# Contacts of a two-helix minibinder with an RNA polymerase sigma subunit

The target was RNA polymerase subunit sigma from *Aureicoccus marinus*; the sequence used may be one domain of it.

Target sequence: MPLDDQRLMQEFTSSGSREVFSLIYQRNHQDLFRFVTWLSGDSELARDITQNVFLKVFRKPQLFDPNKSLKVWLFSIAKNQWKNEIRYHSLRQVEQSAESWSTLEVEEPLFNAKKNLVQKALNRLSFDHKEVVLLKYSNNLTIAEISDYLECSEGTVKSRLFYALKKLREEIAQQS

Starting design, a 74-residue minibinder: SDESAEEMRDRMEEVMDEFDEELQYAFAKIFGGDDDDDDDDDDDDDTSDDEIERFIEILVRIMDRFDEIEDEYQ

The predicted pose of the binder on its target:
């Protein structure tokens, strides 16, 4: 059974089949939820954004460019919604008190020290470095797909990955 | 020169490509390795230590290769 995401999206766009949509959801929702959880640091928000992304897929599947990656499209929708949430919260925070969203660290639960070491090192990277490492190595996006997602050249993606890996190694060494 | 810098970058990309699958696998085990495990294991076993050490070893090998390449182009 050929179950590639591009064929599933073409079939859903033409048929509206709920069964085809369910397959698209089942194949993609966990990766998206995990990525958005990382972006937001908030699993409840990540759940809401994930649901809204798939609602958009259900309502407007024709917006998907079949020459591009479905994962890139899903992740781009989610990042844009997350950015809008940050802007909305920042406006309300300016009226009440000044707190930085970037200083919210995810504290590790009861893990062994070495597992926390890599997670802590990742969380100490800049947003751009952490993002590209997770896209490439946790979500298996190609350089071309990351270039599409970030809207920058493939050369920029490669340079950022190189520097991100150097920084990650340095952060791990500093914690040991 | 511009040709030397591009040559160095191409060689570093080859190193990254060489380790891509190992990094992806190690990363998945550290951050997303609960898909095929039983529900009673919550990532607290000794194999997690081995996965972290493997990830660190891969990074060290990559950085050693980068250092060798940079030294060739000084």
């Amino acid at each position: 059974m050929p179950l590639d995401d591009q064929r599933l999206m073409q079939e859903f766009t033409s048929s509206g089949s709920r069964e085809v949509f369910s397959l698209i959801y089942q194949r993609n929702h966990q990766d998206l939820f995990r990525f958005v959880t990382w972006l937001s640091g908030d699993s409840e928000l990540a759940r809401d954004i994930t649901q809204n992304v798939f609602l958009k897929v259900f309502r407007k599947p024709q917006l998907f460019d079949p020459n591009k990656s479905l994962k890139v499209w899903l992740f781009s929708i989610a990042k844009n919604q997350w950015k809008n949430e940050i802007r909305y919260h920042s406006l309300r925070q300016v009226e009440q008190s000044a707190e930085s969203w970037s200083t919210l660290e995810v504290e590790e639960p009861l893990f062994n020290a070495k597992k926390n070491l890599v997670q802590k090192a990742l969380n100490r990277l800049s947003f751009d470095h952490k993002e590209v490492v997770l896209l490439k190595y946790s979500n298996n996006l190609t350089i071309a797909e990351i270039s599409d997602y970030l809207e920058c050249s493939e050369g920029t993606v490669k340079s950022r990955l190189f520097y991100a890996l150097k920084k990650l190694r340095e952060e791990i060494a500093q914690q040991s | 020169s511009d040709e030397s810098a591009e040559e160095m970058r191409d060689r570093m990309e080859e190193v990254m490509d060489e380790f891509d699958e190992e990094l992806q696998y190690a990363f998945a085990k550290i951050f997303g390795g609960d898909d095929d495990d039983d529900d009673d294991d919550d990532d607290d076993d000794d194999t997690s230590d081995d996965e972290i050490e493997r990830f660190i070893e891969i990074l060290v090998r990559i950085m050693d290769r980068f250092d060798e390449i940079e030294d060739e182009y000084q």

Every structure and binding outcome described here was computed by a structure prediction model; none was measured in the laboratory.

## Helix 1 and the C-terminal half of helix 2

The first trial made the mutation M to L at position 16, in the binder's helix 1. Computed binding stayed about level with that of the starting design, which remained the current lead. Neither version was placed on the target with confidence, so no contacts could be compared. Both side chains are hydrophobic and similar in size, which may be why so little changed.

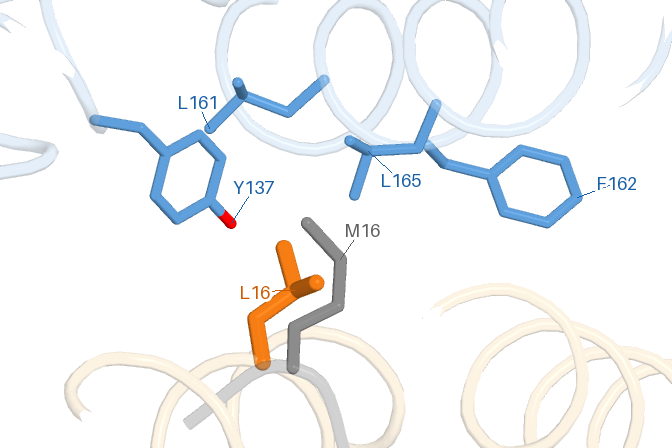
Close-up of M16L, with target residues Y137, L161, F162 and L165 drawn; the old side chain is gray, the new one orange and the target's residues blue. Here and below, any dashes link polar atoms that lie close in one sampled model; some don't hold up in repeat predictions, and the text doesn't count them.

Trial 2 returned to the starting design and changed F to T at position 27, further along helix 1. The mutation was predicted to weaken binding, and the lead was kept. Again neither pose was reliable enough to read contacts from. Threonine is smaller and more polar than phenylalanine, so a loss of hydrophobic surface is a plausible cause, though no contact confirmed it.

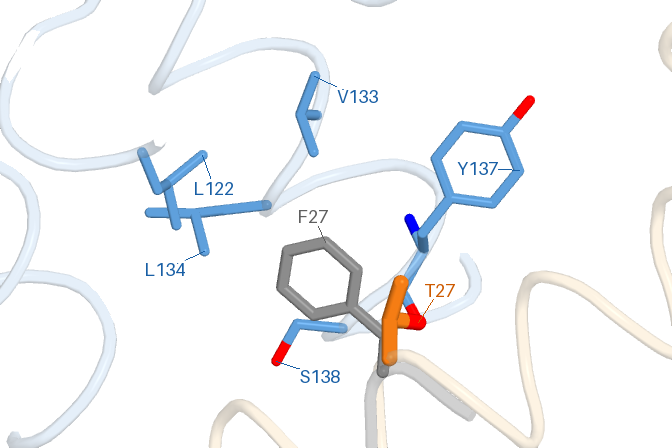
Close-up of F27T, with target residues L122, V133, L134, Y137 and S138 drawn.

In trial 3 the mutation was M to V at position 63, in the binder's helix 2. Computed binding went up by a large margin, and this design became the current lead. The starting design had offered no dependable pose, whereas V63 now rested against the target's K166 and R169. Valine may suit the carbon-rich stems of these two long side chains, but without an earlier pose the size of the gain could not be traced to particular contacts.

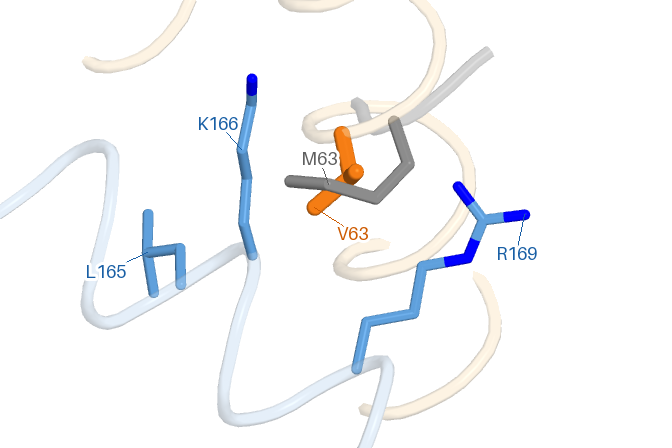
Close-up of M63V, with target residues L165, K166 and R169 drawn.

Trial 4 took that lead and changed E to I at position 13, in helix 1. Computed binding went down. In the lead, E13 both packed against the target's K158 and formed a salt bridge with it; I13 kept the packing but could not form the salt bridge. Elsewhere, the binder's E70 gained a contact with F162. The likeliest reason for the loss is that a negative charge facing a lysine had been replaced by a neutral side chain.

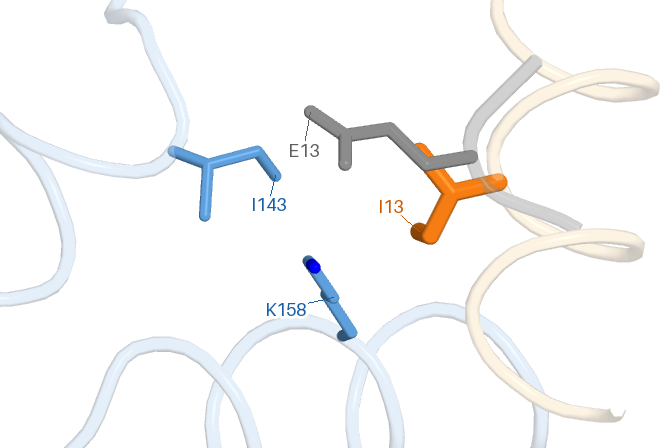
Close-up of E13I, with target residues I143 and K158 drawn.

## The C-terminal end of helix 1

Trial 5 placed K instead of A at position 28, next to F27 on helix 1. The mutation was predicted to strengthen binding, and the design carrying both M63V and A28K became the current lead. A28 had made no lasting contact with the target, while K28 just reached Y137 and S138. The neighboring K29 also gained a hydrogen bond from its backbone to the target's K115. The longer side chain may have helped by reaching the target, but its contacts were too light to explain the gain with any certainty.

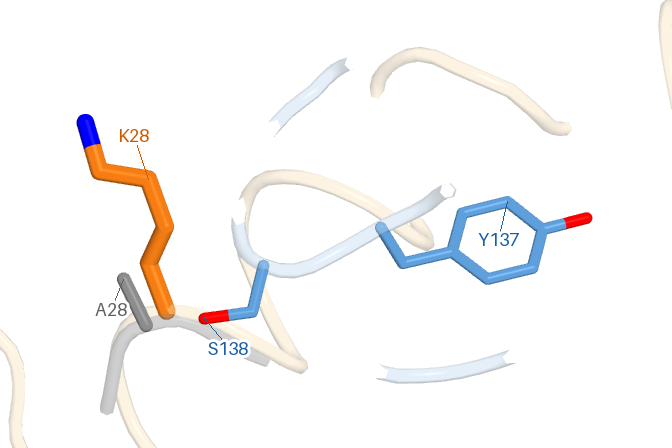
Close-up of A28K, with target residues Y137 and S138 drawn.

Trial 6 came back to position 27, this time with F to L. Computed binding went down, and the lead stood. F27 had lain against four target residues, L122, V133, Y137 and L168; L27 kept only Y137. Backbone hydrogen bonds from K29 to K115 and from F31 to W38 disappeared, as did the contact between the binder's I56 and V118. Leucine is hydrophobic but smaller and not aromatic, so it probably covered less of this surface. The same reasoning fits the weaker prediction for threonine.

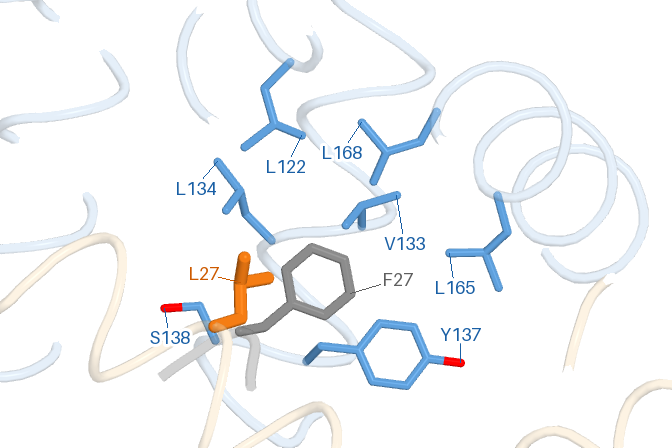
Close-up of F27L, with target residues L122, V133, L134, Y137, S138, L165 and L168 drawn.

In trial 7, G became I at position 33, near the end of helix 1. Computed binding was essentially unchanged, and the lead was retained. G33 had only brushed the target's R34, whereas I33 packed against both R34 and T37. The added hydrophobic surface made more contact without a predicted benefit, possibly because the residues it met are polar or charged.

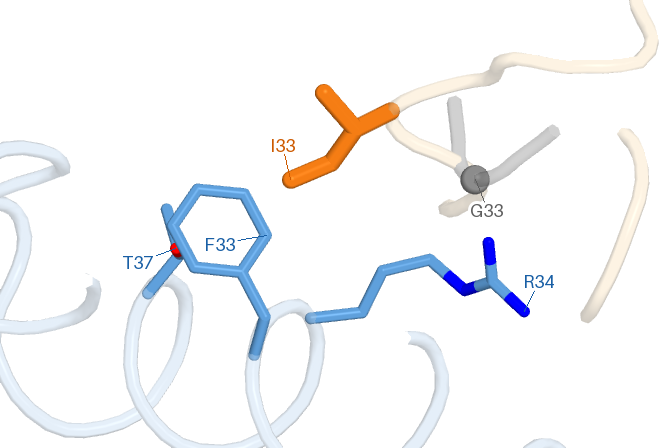
Close-up of G33I, with the old binder laid onto the new pose and target residues F33, R34 and T37 drawn.

## Around K158, F162 and K166

Trial 8 tested a second mutation at position 13, E to D. It was predicted to weaken binding, so E13 stayed in the lead. D13 still packed against K158 and still formed the salt bridge. The differences lay nearby: R9 lost its contact with G155, D10 lost its own salt bridge with K158, and M16 moved from L161 to K158. D49, in helix 2, gained a hydrogen bond to N112. Aspartate has the same charge as glutamate but a shorter side chain, which may have disturbed the fit around K158.

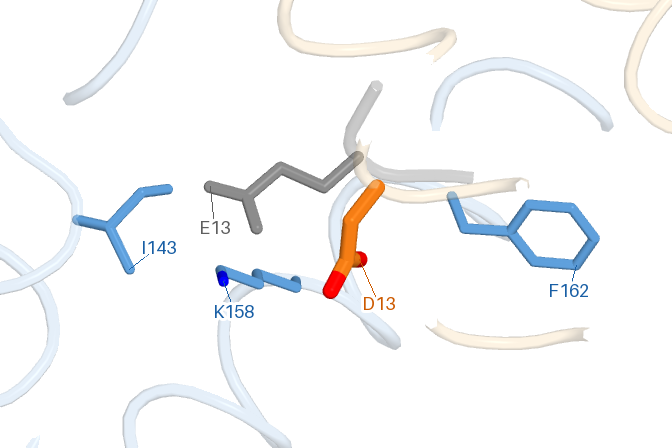
Close-up of E13D, with target residues I143, K158 and F162 drawn.

Trial 9 changed E to W at position 70, near the end of helix 2. Computed binding held about steady, and the lead did not change. E70 had formed a salt bridge with the target's K166; W70 made no stable contact at all. That salt bridge therefore seems to have contributed little to the prediction, perhaps because a charge pair exposed to water often gains little overall.

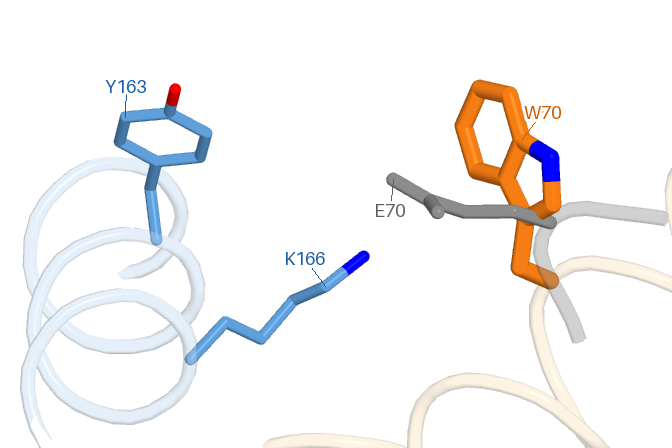
Close-up of E70W, with target residues Y163 and K166 drawn.

Trial 10 exchanged I for F at position 62, also in helix 2. Computed binding fell sharply, and I62 was kept. The local contacts alone would have suggested otherwise: I62 had only grazed L165, while F62 packed on both F162 and L165. F27 also gained L165, and E70 gained a hydrogen bond to Y163. Across on helix 1, however, R9 lost G155, D10 lost its salt bridge with K158, and M16 lost L165. The larger ring may have crowded the interface at the expense of these helix 1 contacts.

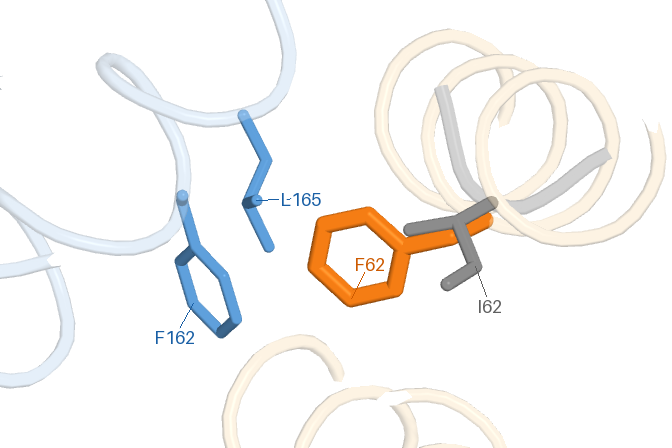
Close-up of I62F, with target residues F162 and L165 drawn.

Trial 11 repeated M to L at position 16, now in the current lead, where contacts could be seen. The outcome was again about the same, and M16 was retained. Methionine and leucine both packed on L161, F162 and L165. Two hydrophobic side chains of similar size appear to be interchangeable here, in keeping with the first trial.

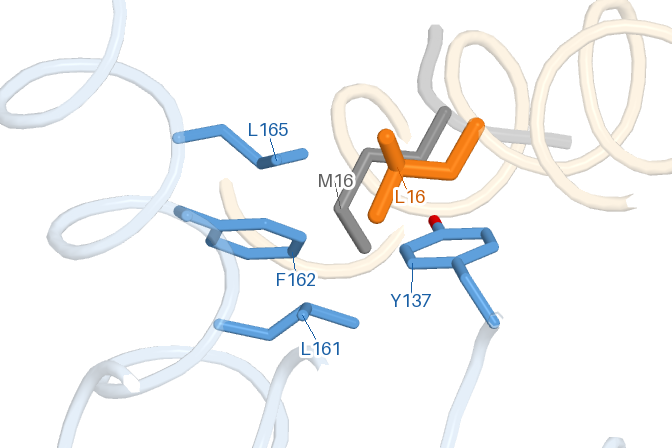
Close-up of M16L in the later lead, with target residues Y137, L161, F162 and L165 drawn.

## Along helix 2, from R169 to K114

In trial 12 the mutation was L to F at position 59, in the middle of helix 2. It was predicted to weaken binding severely, and the lead was unchanged. L59 had packed against L165, L168 and R169; with F59 the model no longer gave a trustworthy pose. Both residues are hydrophobic, so the bulk of the ring is the more likely problem.

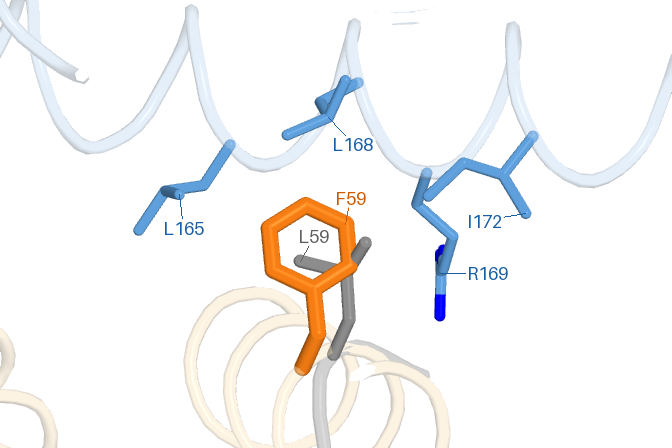
Close-up of L59F, with target residues L165, L168, R169 and I172 drawn.

Trial 13 replaced F with K at position 55, one helical turn earlier. Computed binding dropped by a wide margin, and F55 remained. The phenylalanine had lain against V118 and L168, two hydrophobic target residues. With K55 the confident pose was lost. A charged side chain is a poor substitute for an aromatic one on such a surface, which probably accounts for the result.

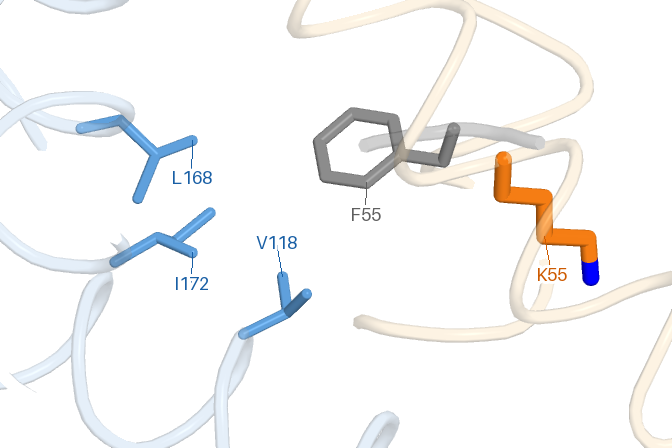
Close-up of F55K, with target residues V118, L168 and I172 drawn.

Trial 14 changed D to F at position 49, near the start of helix 2. Computed binding went down steeply, and the lead was kept. D49 had made only slight contact with N112, while F49 packed on K114. The contacts do not explain so large a loss. One possibility is that removing a negative charge beside a lysine was unfavorable.

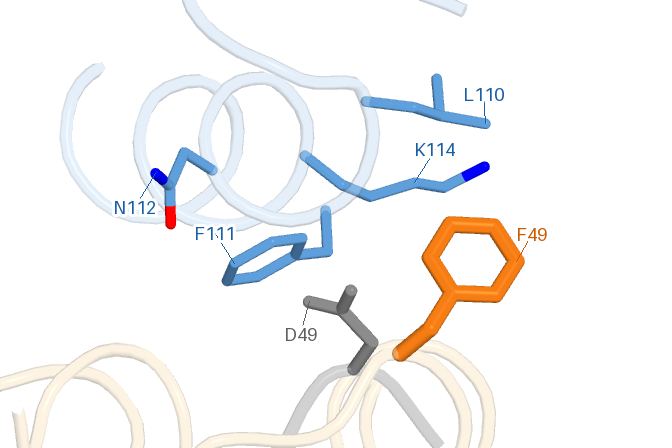
Close-up of D49F, with target residues L110, F111, N112 and K114 drawn.

## Both ends of helix 1 and the start of helix 2

Trial 15 made the mutation M to G at position 12, early in helix 1. It was predicted to weaken binding greatly, so M12 stayed. The methionine had packed on F162, and glycine hardly met it. The backbone hydrogen bonds from K29 to K115, I30 to Q119 and F31 to W38 were also lost, while Q24 gained a side-chain hydrogen bond to the backbone of K136 and E70 gained contact with F162. Glycine has no side chain to cover F162 and also tends to loosen helices; either effect could have contributed.

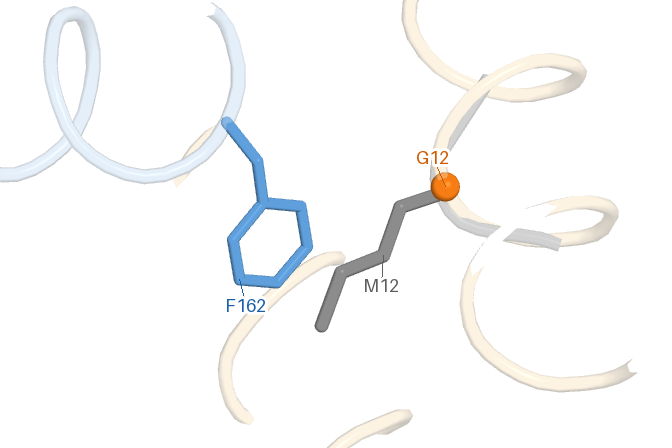
Close-up of M12G, with target residue F162 drawn.

Trial 16 returned to position 13 with E to P. Computed binding fell heavily, and the lead stood. The packing and salt bridge that E13 made with K158 could no longer be identified, because the model gave no reliable pose. Proline disrupts helices and carries no charge, so it probably harmed both the helix and the pairing with K158.

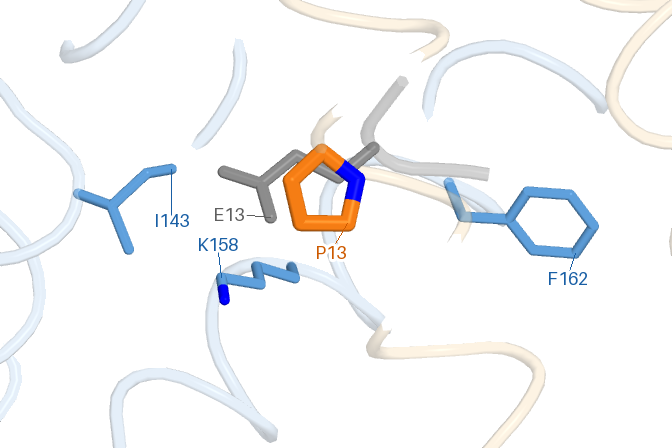
Close-up of E13P, with target residues I143, K158 and F162 drawn.

Trial 17 reversed a charge in helix 2, with E to K at position 53. The prediction was nearly level with the lead, which was kept. E53 had packed on the target's K114 and formed a salt bridge with it; K53 had no steady contact, as expected for two positive charges. I52 lost K114, and the backbone hydrogen bonds from K29 to K115 and F31 to W38 disappeared. In turn, Q24 gained a side-chain hydrogen bond to the backbone of K136, and F27 gained L134 and S138. These gains may have offset the losses.

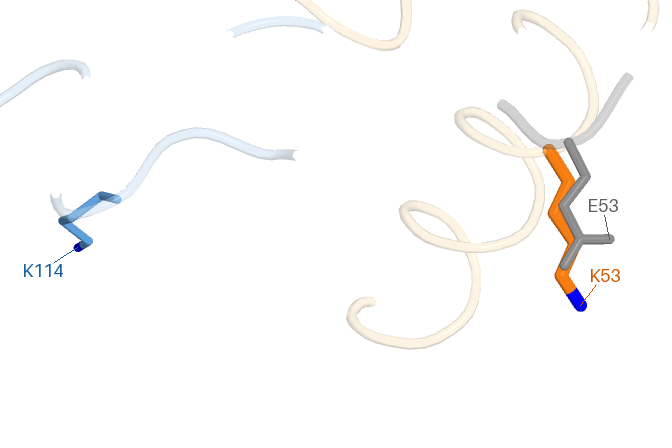
Close-up of E53K, with target residue K114 drawn.

Trial 18 put L in place of D at position 34, at the end of helix 1. Computed binding went up, and the design became the current lead. D34 had only skimmed the target's R34, whereas L34 packed on W38. F27 also gained L165, and the binder's D35 gained a salt bridge with R34. A hydrophobic side chain against a tryptophan is a reasonable source of the improvement, though the other new contacts may have shared in it.

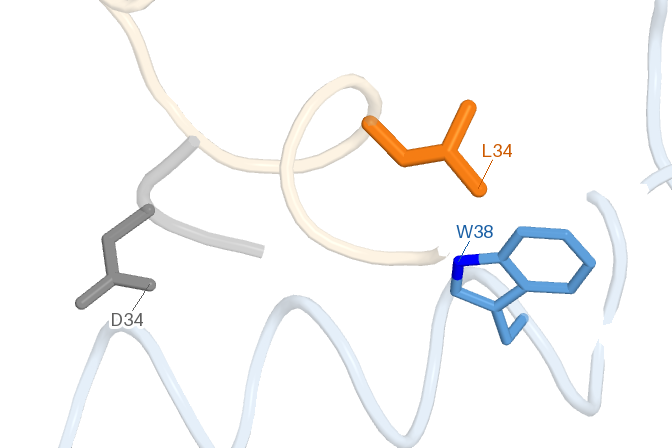
Close-up of D34L, with the old binder laid onto the new pose and target residue W38 drawn.

## The final complex

The best design overall was this last lead, which carried M63V, A28K and D34L. Its computed binding was far better than that of the starting design, and its predicted pose was confident.

Final design: SDESAEEMRDRMEEVMDEFDEELQYAFKKIFGGLDDDDDDDDDDDDTSDDEIERFIEILVRIVDRFDEIEDEYQ

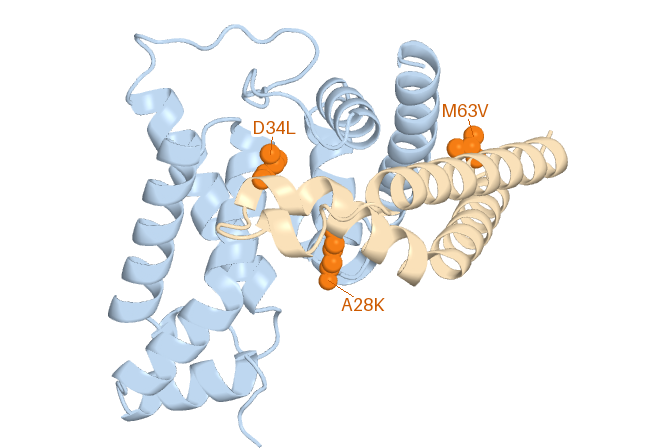
The whole final complex, with the target in pale blue, the binder in pale orange and the side chains that differ from the start as orange spheres.

## What this target wants from a binder

The predictions favor two helices that cover a hydrophobic surface edged with basic residues. On helix 1, M12 and M16 lie near the target's F162 and L161, and F27 sits among V133, Y137, L165 and L168. Position 12 needs a real side chain, position 16 accepts methionine or leucine, and position 27 favors phenylalanine over both leucine and threonine. Leucine at 34, against W38, and lysine at 28, near S138, were each predicted to help, although other contacts changed at the same time.

On helix 2, F55 and L59 cover V118, L165, L168 and R169. The predictions favor keeping 55 aromatic rather than charged, and keeping 59 and 62 aliphatic rather than enlarging them to phenylalanine. Valine at 63, beside K166 and R169, accompanied the largest predicted gain.

Charge matters by position. Glutamate at 13, facing K158, was predicted to be better than isoleucine, aspartate or proline. By contrast, the salt bridges of E70 with K166 and E53 with K114 could be lost with little predicted cost. F31, which has many contacts in the final pose, was never mutated, so its importance is only suggested.

The predictions advise against proline or glycine early in helix 1, a lysine on the hydrophobic face at 55, and phenylalanine at 49, 59 or 62. They also caution against counting contacts: at 33, 49 and 62, a larger side chain touched more of the target without any predicted improvement.